Mutating a minibinder against a bacterial THEM4 thioesterase

The target is a bacterial acyl-coenzyme A thioesterase, THEM4, and the binder is a miniprotein of 69 residues.

Target sequence: MSQPDPANPCFGCGGGNARGMRLAFEFDEANQRVIGHFRLGPEYQGASGFIHGGIIATVLDEVMSKASRFSNVRAVTAELTVEYHRPVRVDEELRVEGFATRRNGRELYHEGEIRNEAGILLARGRGRFVIIDPERYNKKNQASADASARSPSADTRARS

Starting design: QTITVEDGFTLTVTVTPDPDDGALILTVTASVEYDDDDDDDEIFERQAKLHRLMYEHFGEAVAAVFLNQ

Predicted starting complex, target first:
Amino acid sequence: MSQPDPANPCFGCGGGNARGMRLAFEFDEANQRVIGHFRLGPEYQGASGFIHGGIIATVLDEVMSKASRFSNVRAVTAELTVEYHRPVRVDEELRVEGFATRRNGRELYHEGEIRNEAGILLARGRGRFVIIDPERYNKKNQASADASARSPSADTRARS
Amino acid sequence: QTITVEDGFTLTVTVTPDPDDGALILTVTASVEYDDDDDDDEIFERQAKLHRLMYEHFGEAVAAVFLNQ
């Protein structure tokens, strides 16, 4: 389970932004999914009692962006689509998931979902992400794996 | 409906009924173009602007459709 990085000033997932959301996600390597469990407090509401739609979009963008780790690339959001099915209540327990669906050259396509504790779909995301340094990033990861100087973690798949 | 919000940024908003129960589904898409010669700072600036535009427009659309605001 990854913890927010205290040096990262990002609004959504950075541990170093005191005014940020500090979202933490698990990386399920076996199922290739990014998973978050959290509640969004009243500081994120738009209309009274309900979470601002832009915050919902940020949560989906973050979970889908983190799915790039399974492709070992850095990518940035080029297109984000959010389907709002139901309003999200302040302090409602949420399960958020993100995963990759396809790749087309330098473009990655990811999906995300936000469900409540009862399993009801509240919002769904689709994203198109552009890889910004694929050859340098991939060559570095490949060279690290080839080095094999590391002890018994050789079976560990490094995804960043 | 698709509109160009700013040069290189677009927004699409659609409201459709859920075919199963008739409840409204609001779908909002925001996109940004990147130039091939953009450096890292320019790329991340466009990212920040995309998120700000999403916050403004997605929030207003949700309030208007679901919360009558």
């Amino acid at each position: 389970m990854s913890q927010p990085d205290p040096a990262n000033p990002c609004f959504g997932c950075g541990g170093g932004n005191a005014r940020g959301m500090r979202l933490a996600f698990e990386f399920d390597e076996a199922n290739q999914r990014v998973i978050g469990h959290f509640r969004l407090g009243p500081e994120y509401q738009g209309a009274s009692g309900f979470i601002h739609g832009g915050i919902i979009a940020t949560v989906l963008d973050e979970v889908m962006s983190k799915a790039s780790r399974f492709s070992n690339v850095r990518a940035v959001t080029a297109e984000l689509t959010v389907e709002y099915h139901r309003p999200v209540r302040v302090d409602e327990e949420l399960r958020v998931e993100g995963f990759a669906t396809r790749r087309n050259g330098r473009e990655l396509y990811h999906e995300g979902e936000i469900r409540n504790e009862a399993g009801i779909l509240l919002a769904r995301g689709r994203g198109r992400f552009v890889i910004i340094d694929p050859e340098r990033y991939n060559k570095k990861n490949q060279a690290s794996a080839d080095a094999s100087a590391r002890s018994p973690s050789a079976d560990t798949r490094a995804r960043s | 409906q698709t509109i160009t919000v700013e040069d290189g940024f677009t927004l699409t908003v659609t409201v459709t009924p859920d075919p199963d129960d008739g409840a409204l589904i609001l779908t909002v898409t925001a996109s940004v173009e990147y130039d091939d010669d953009d450096d890292d700072d320019e790329i991340f600036e466009r990212q920040a602007k995309l998120h700000r535009l999403m916050y403004e427009h997605f929030g207003e659309a949700v309030a208007a459709v679901f919360l009558n605001q």

The structures and effects described here are all computational predictions, judged at the binding interface rather than measured.

The binder's third strand lies along a target strand, with binder Leu26, Val28, Ala30 and Val32 making backbone hydrogen bonds to target Tyr84, Val82, Leu80 and Ala78, respectively. Binder Tyr34, in the following loop, rests against target Val76, Thr77 and Ala78. The binder's helix covers the adjacent surface, running from Ile43 near target Val76 to Phe66 at target Pro87, and crossing a target helix that carries Gly54, Ala57 and Asp61. Each candidate mutates the working design, the best binder so far, and is compared with it.

The first candidate is F66V, near the end of the binder's helix, where phenylalanine lies against target Pro87. Predicted binding is weaker, and the starting design stays. Valine keeps no lasting contact with the target. Aromatic rings stack well on proline, and the short branched side chain probably cannot reach it.

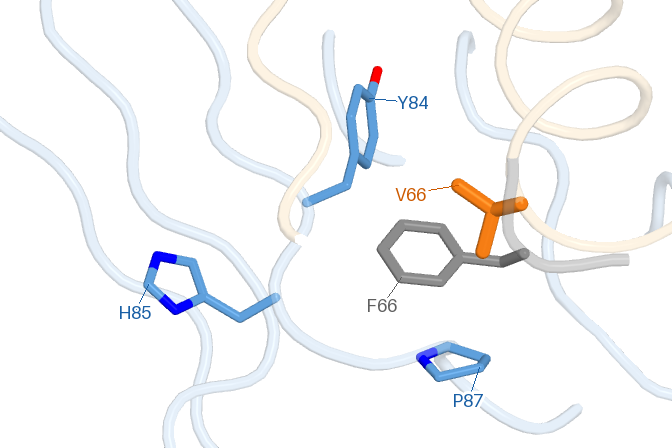
F66V beside target Tyr84, His85 and Pro87, with the old side chain in gray, the new one in orange and target residues in blue. Only one of the repeated predictions is pictured each time, with dashes for its possible hydrogen bonds; only those that persist from model to model count as bonds in the text.

S31I replaces a small polar residue on the pairing strand that touches target Glu79. The candidate ranks lower and is dropped. Isoleucine still meets Glu79, while binder Met54 gains target Ala57 and binder Tyr55 loses target Gly54. These small shifts offer no clear explanation.

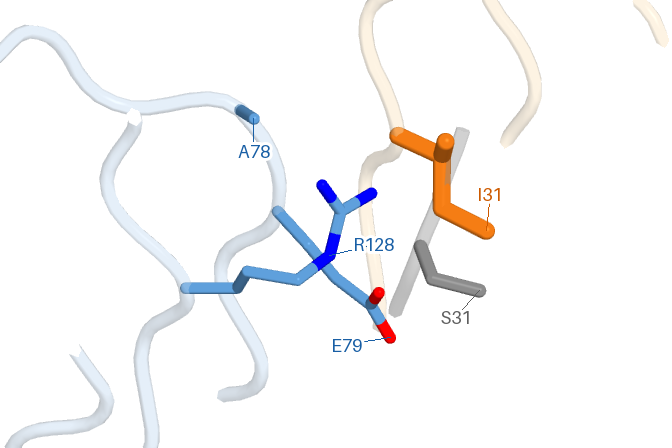
S31I with target Ala78, Glu79 and Arg128.

On the same face of the strand, T29R changes a threonine that contacts target Glu79 and hydrogen-bonds to target Thr81. The calculation disfavors it, so threonine stays. Arginine retains those interactions and forms a salt bridge with Glu79, but it also brings positive charge close to target Arg126. Repulsion, along with the cost of ordering a long side chain, may outweigh the new ion pair.

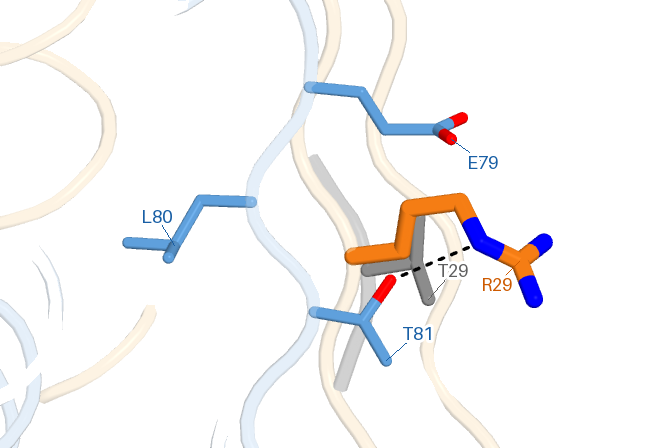
T29R with target Glu79, Leu80 and Thr81.

L26M alters a strand residue that meets target Tyr84 through both backbone and side chain. It is predicted to destabilize the complex and is not kept. Methionine makes the same contacts, leaving the cause uncertain. Branched leucine may simply fit the ring better than a flexible, unbranched chain.

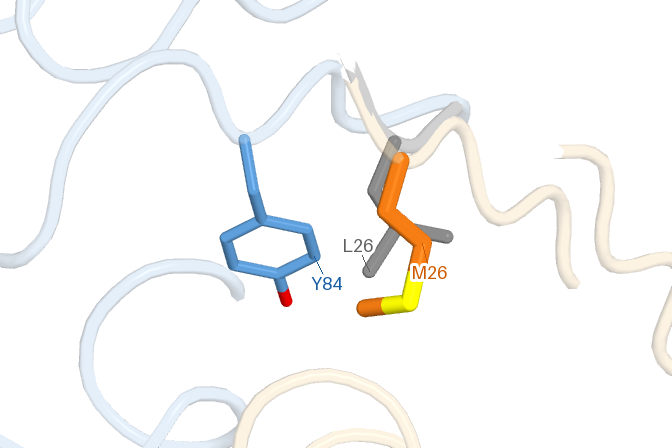
L26M with target Tyr84.

The next candidate combines D21N, E33T, L50F and A64R. In the binder, loop residue Asp21 grazes target Arg86 and helix residue Leu50 touches target Thr77, while Glu33 on the strand and Ala64 on the helix have no regular partner. Predicted binding is stronger, and all four mutations enter the working design.

Of the new residues, only binder Phe50 holds a target contact, again with Thr77. Binder Met54 picks up target Ala57, and binder Gln47 loses its packing against Thr77. The larger ring may fill the interface better, but the other mutations make this acidic binder less negative, and no single change can be credited.

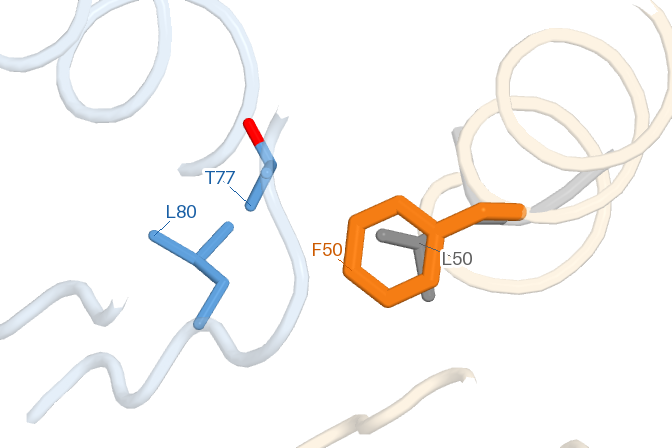
L50F with target Thr77 and Leu80.

F58L changes a helix residue whose ring sits among target Ala57, Val82 and Tyr84. The candidate ranks far lower and is discarded. Leucine loses these partners and contacts target Gly54 instead. Other contacts disappear too: binder Val28 with target Tyr84, binder Thr29 with target Thr81, and binder Met54 with target Ala57. The ring appears to fill a hydrophobic space between the target's helix and strand, supporting the packing around it. Leucine is also nonpolar, but probably too small for that job.

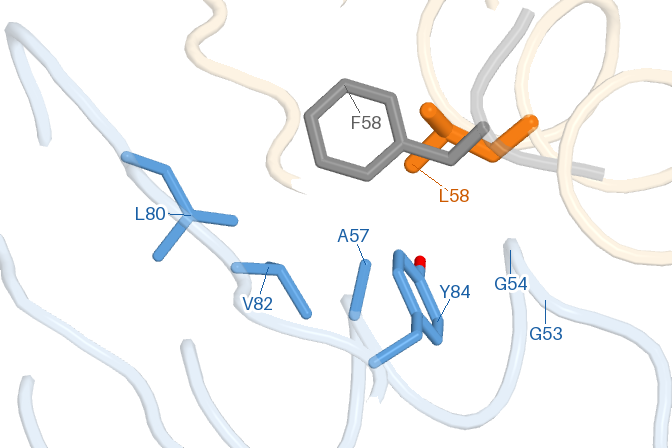
F58L with target Gly53, Gly54, Ala57, Leu80, Val82 and Tyr84.

A30L enlarges a strand residue that pairs with target Leu80 through its backbone. The mutation is predicted to stabilize the complex, and it joins the working design. The pairing persists and binder Ser31 gains a hydrogen bond to target Glu79, although leucine itself adds no side-chain contact with the target. The benefit may be indirect, since leucine suits a strand better than alanine and could brace it against the binder's helix.

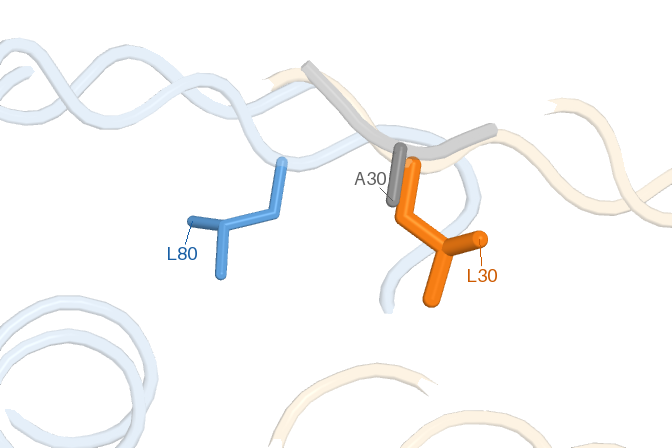
A30L with target Leu80.

S31I returns on this new background, where the serine both touches and hydrogen-bonds to target Glu79. This time predicted binding is essentially unchanged, and serine is retained. Isoleucine keeps the contact without the hydrogen bond. Farther away, binder Asp36 gains a hydrogen bond with target Arg136, and binder Asp40 meets target Tyr137. These might compensate, but isoleucine has shown no advantage on either background.

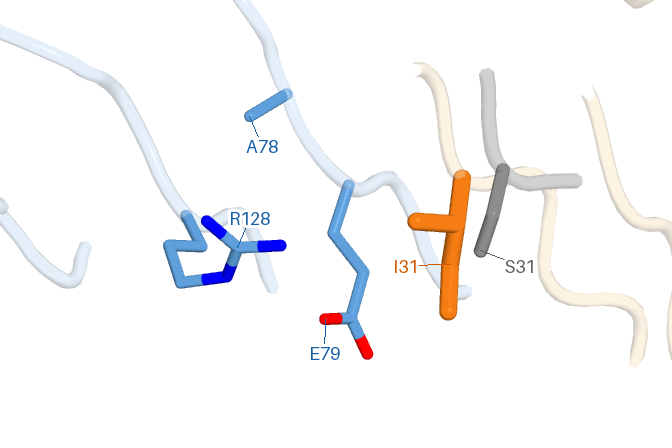
S31I with target Ala78, Glu79 and Arg128.

L26F, Q47V, F50R and F58L come together. Binder Leu26 lies against target Tyr84. On the binder's helix, Gln47 touches target Val76 and hydrogen-bonds to the Thr77 backbone, Phe50 covers target Thr77 and Leu80, and Phe58 meets target Ala57, Val82 and Tyr84. Predicted binding is much weaker, and none is carried forward.

The binder shifts on the target. Its Phe26 keeps the contacts with Tyr84, but Val47 loses the hydrogen bond and Leu58 only skims the surface. Binder Arg50 gives up Leu80 for a salt bridge with target Asp61 and a hydrogen bond to Thr77. Binder Val32 and Tyr34 lose their packing against target Ala78, and Tyr34 loses its hydrogen bond. F58L was costly alone and is a likely contributor, and the new polar interactions do not rescue the set.

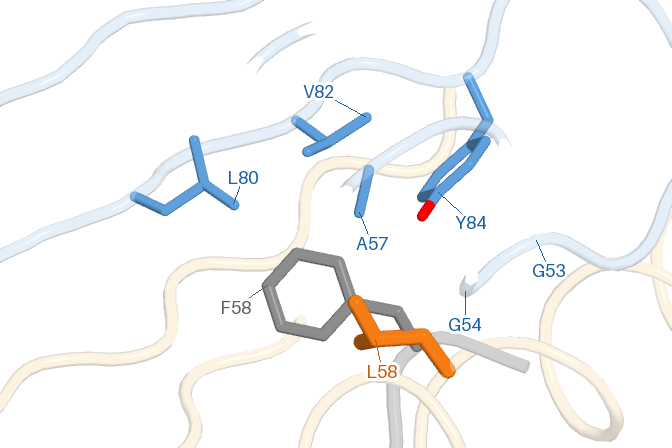
F58L with target Gly53, Gly54, Ala57, Leu80, Val82 and Tyr84.

Y34F removes the hydroxyl from a loop residue that contacts target Val76 and Ala78 and hydrogen-bonds to the Thr77 backbone. The candidate ranks about level, so tyrosine stays. Phenylalanine preserves the packing without the hydrogen bond, and binder Phe66 loses touch with target Arg86. The ring seems to supply most of what this position contributes.

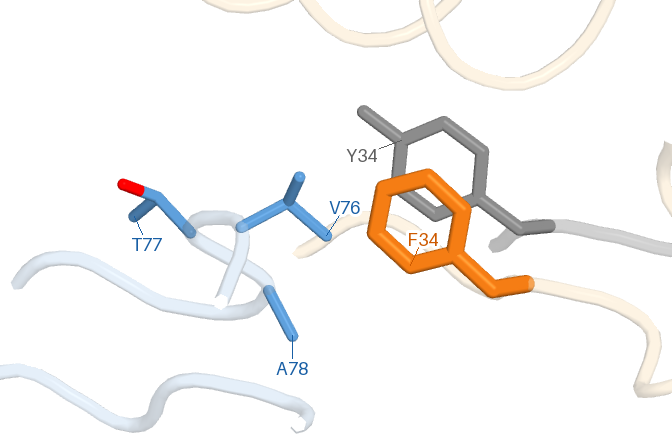
Y34F with target Val76, Thr77 and Ala78.

M54V shortens a helix side chain that reaches target Ala57, Thr58 and Leu80. The calculation has no real preference, and methionine remains. Valine holds only Leu80, and binder Ser31 loses its packing against target Glu79. A nonpolar contact with Leu80 may be enough here, in contrast to the demanding site at binder position 58, one helical turn away.

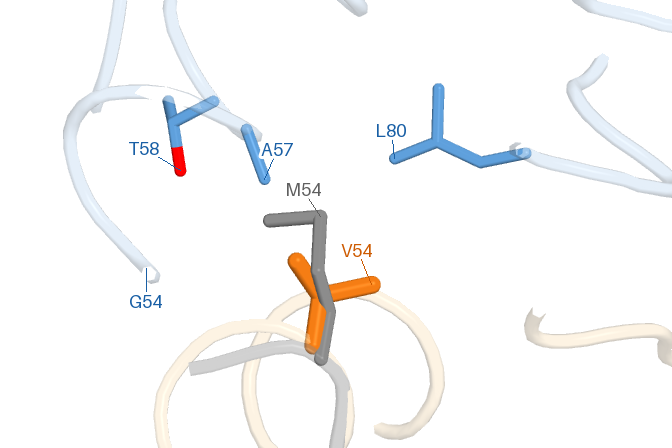
M54V with target Gly54, Ala57, Thr58 and Leu80.

Another candidate carries L26R, D38E, D40W and F66Y. Binder Leu26 rests on target Tyr84, and Phe66 now spans target Tyr84, His85, Arg86 and Pro87. Binder Asp38 in the loop and Asp40 on the helix lack stable contacts. The set is disfavored and left behind.

Binder Arg26 keeps the backbone pairing but no longer covers Tyr84. Tyr66 holds only Pro87 of the old partners and meets target Phe50, which binder Leu67 loses. Binder Trp40 reaches target Ile132, while Glu38 stays free. Poorer packing around Tyr84 is a plausible cause, though the mutations cannot be separated.

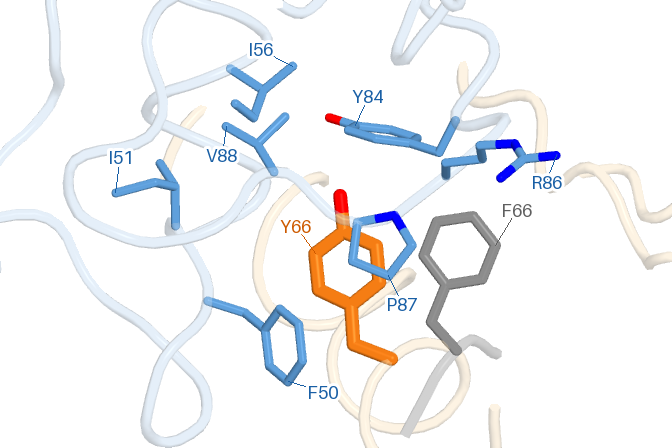
F66Y with target Phe50, Ile51, Ile56, Tyr84, Arg86, Pro87 and Val88.

L24M, L30I, Y34F and D40T are tried as a group. On the binder's strand, Leu24 brushes target Tyr84 and His85, and Leu30 pairs with target Leu80. Binder Tyr34 sits at target Val76, Thr77 and Ala78, and Asp40 has no partner. Predicted binding hardly moves, so the working design stands. Binder Met24 and Ile30 behave like their predecessors, Phe34 again lacks only the hydrogen bond, and Thr40 touches target Tyr137. The mostly conservative swaps seem to preserve the fit.

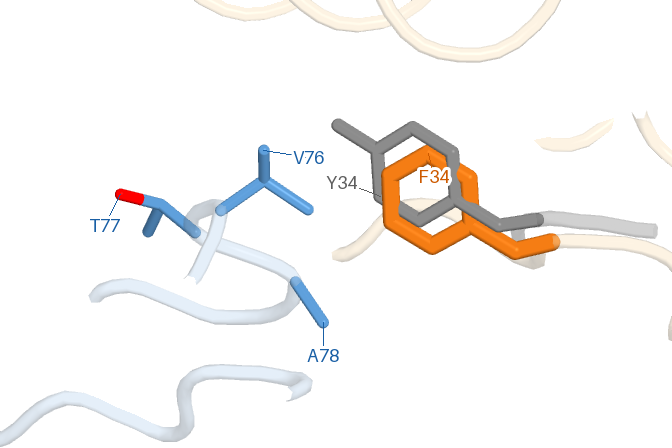
Y34F with target Val76, Thr77 and Ala78.

D35Y puts an aromatic ring in place of a loop aspartate that makes no lasting target contact. The ranking is about the same, and the mutation is not adopted. Tyrosine finds no partner either, probably because it lies too far from the target. Binder Gln47 loses its hydrogen bond to target Thr77 at little apparent cost.

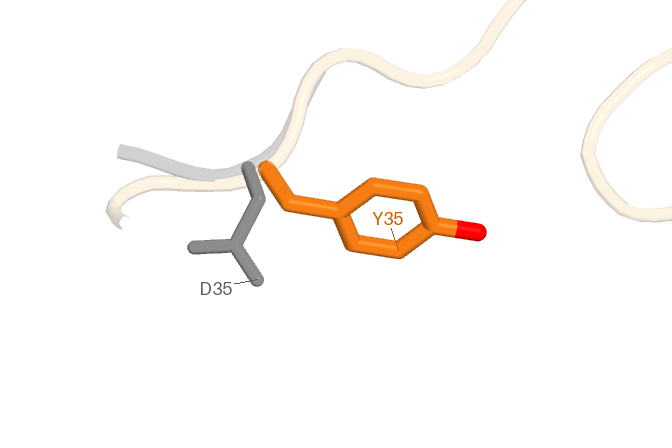
D35Y, with the old binder laid onto the new pose and no target residue near enough to draw.

A23G, V28A, S31T and M54N follow. On the binder's strand, Ala23 is free of the target, Val28 pairs with target Val82 and touches Tyr84, and Ser31 hydrogen-bonds to target Glu79. On its helix, Met54 contacts target Ala57, Thr58 and Leu80. This combination is predicted to destabilize the complex and is set aside.

Binder Ala28 keeps the pairing but loses Tyr84, Thr31 and Asn54 make only glancing contacts, and Gly23 makes none. Binder Phe58 trades Tyr84 for target Leu80, and Gln47 loses its hydrogen bond. Smaller or more polar side chains probably leave the hydrophobic center underfilled, although no one mutation is isolated.

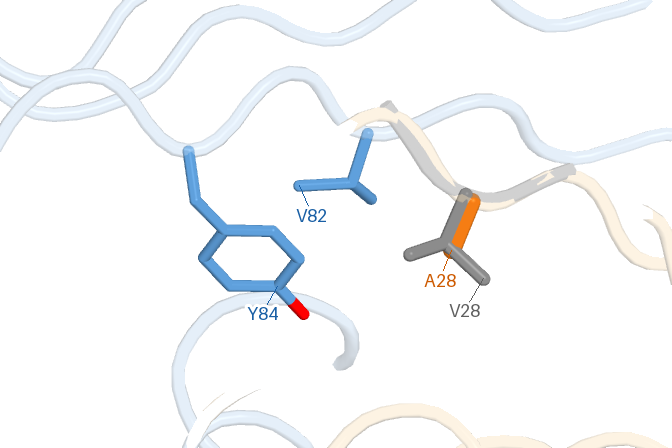
V28A with target Val82 and Tyr84.

The next set is V28R, F44I, M54F and L67Y. Binder Val28 meets target Val82 and Tyr84. Along the binder's helix, Phe44 grazes target Arg157, Met54 reaches target Ala57, Thr58 and Leu80, and Leu67 touches target Phe50. The calculation strongly disfavors the candidate, and the working design is unchanged.

Binder Arg28 keeps its backbone pairing but loses Tyr84, and Phe54 retains Ala57 and Leu80. New contacts join binder Ile44 to target Tyr137, binder Tyr67 to target Ala47, and binder Phe50 to target Glu79. A long charged side chain at the nonpolar position 28 is the likeliest problem, though it is not tested alone.

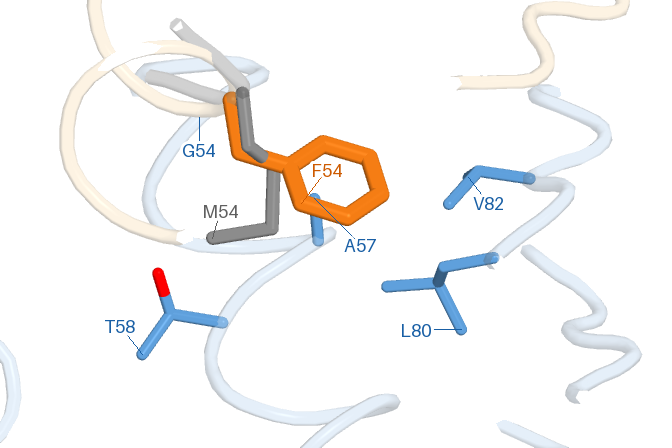
M54F with target Gly54, Ala57, Thr58, Leu80 and Val82.

D38N neutralizes an aspartate in the binder's acidic loop, out of contact with the target. Predicted binding stays much the same, and aspartate is kept. Asparagine makes no contact either, suggesting that this one charge matters little to the interface.

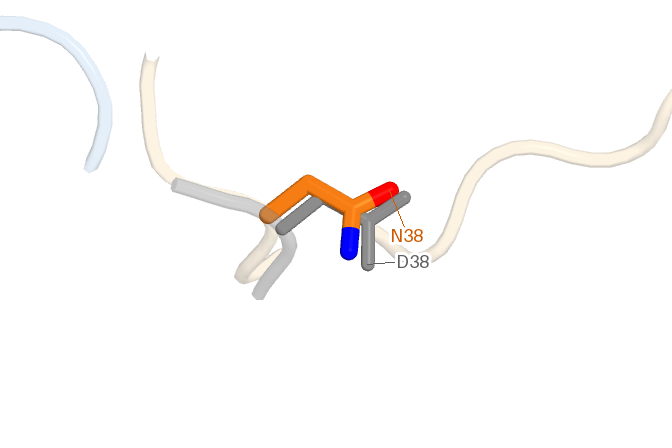
D38N, with no target residue close enough to show.

T29M replaces the strand threonine that touches target Glu79 and hydrogen-bonds to target Thr81. It ranks neither clearly higher nor lower and is not taken up. Methionine touches both residues without the hydrogen bond, and binder Ser31 loses its own bond to Glu79. Since a long neutral chain is tolerated, the earlier penalty for arginine more likely reflects charge than length.

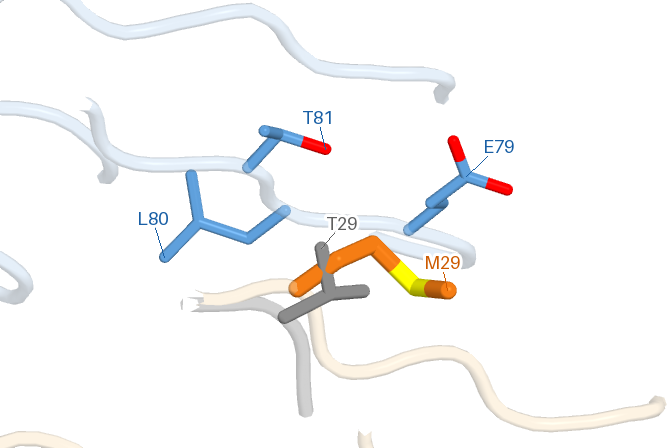
T29M with target Glu79, Leu80 and Thr81.

The best design overall carries D21N, A30L, E33T, L50F and A64R. It ranks far higher than the start, and its interface is predicted with confidence.

Final design: QTITVEDGFTLTVTVTPDPDNGALILTVTLSVTYDDDDDDDEIFERQAKFHRLMYEHFGEAVARVFLNQ

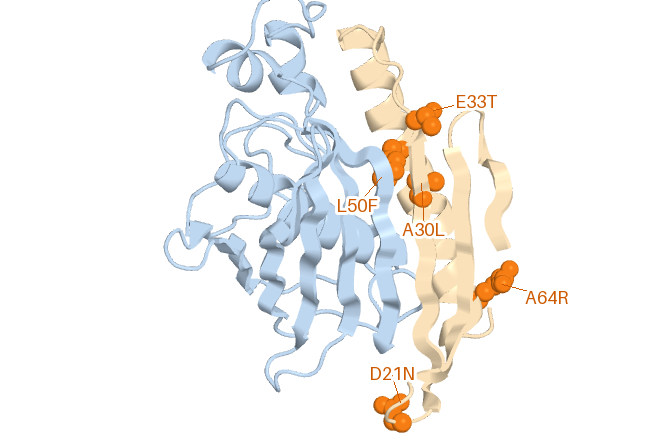
The final complex, with the target in pale blue, the binder in pale orange and side chains that differ from the start as orange spheres.

Against this target, the predictions favor a strand that pairs through binder positions 26, 28, 30 and 32, backed by a helix that supplies hydrophobic packing. The clearest preference is for phenylalanine at binder position 58, among target Ala57, Val82 and Tyr84. Leucine at 26 and phenylalanine at 66 are favored for covering target Tyr84 and Pro87, and leucine is preferred to alanine at 30. Grouped mutations suggest, less firmly, keeping valine at 28 and phenylalanine at 50. Binder position 34 accepts tyrosine or phenylalanine, and 54 accepts methionine or valine against target Leu80. Binder His51 and Tyr55 contact the target's helix region but remain untested.

The calculation argues against shrinking the rings at 58 and 66, against arginine at 29 near target Arg126, and, tentatively, against charges at the nonpolar positions 26, 28 and 50. Several side-chain hydrogen bonds can go with little predicted effect, and the swaps at loop positions 35 and 38 gain nothing. What the predictions favor most is intact strand pairing with a well-filled nonpolar surface around target Tyr84.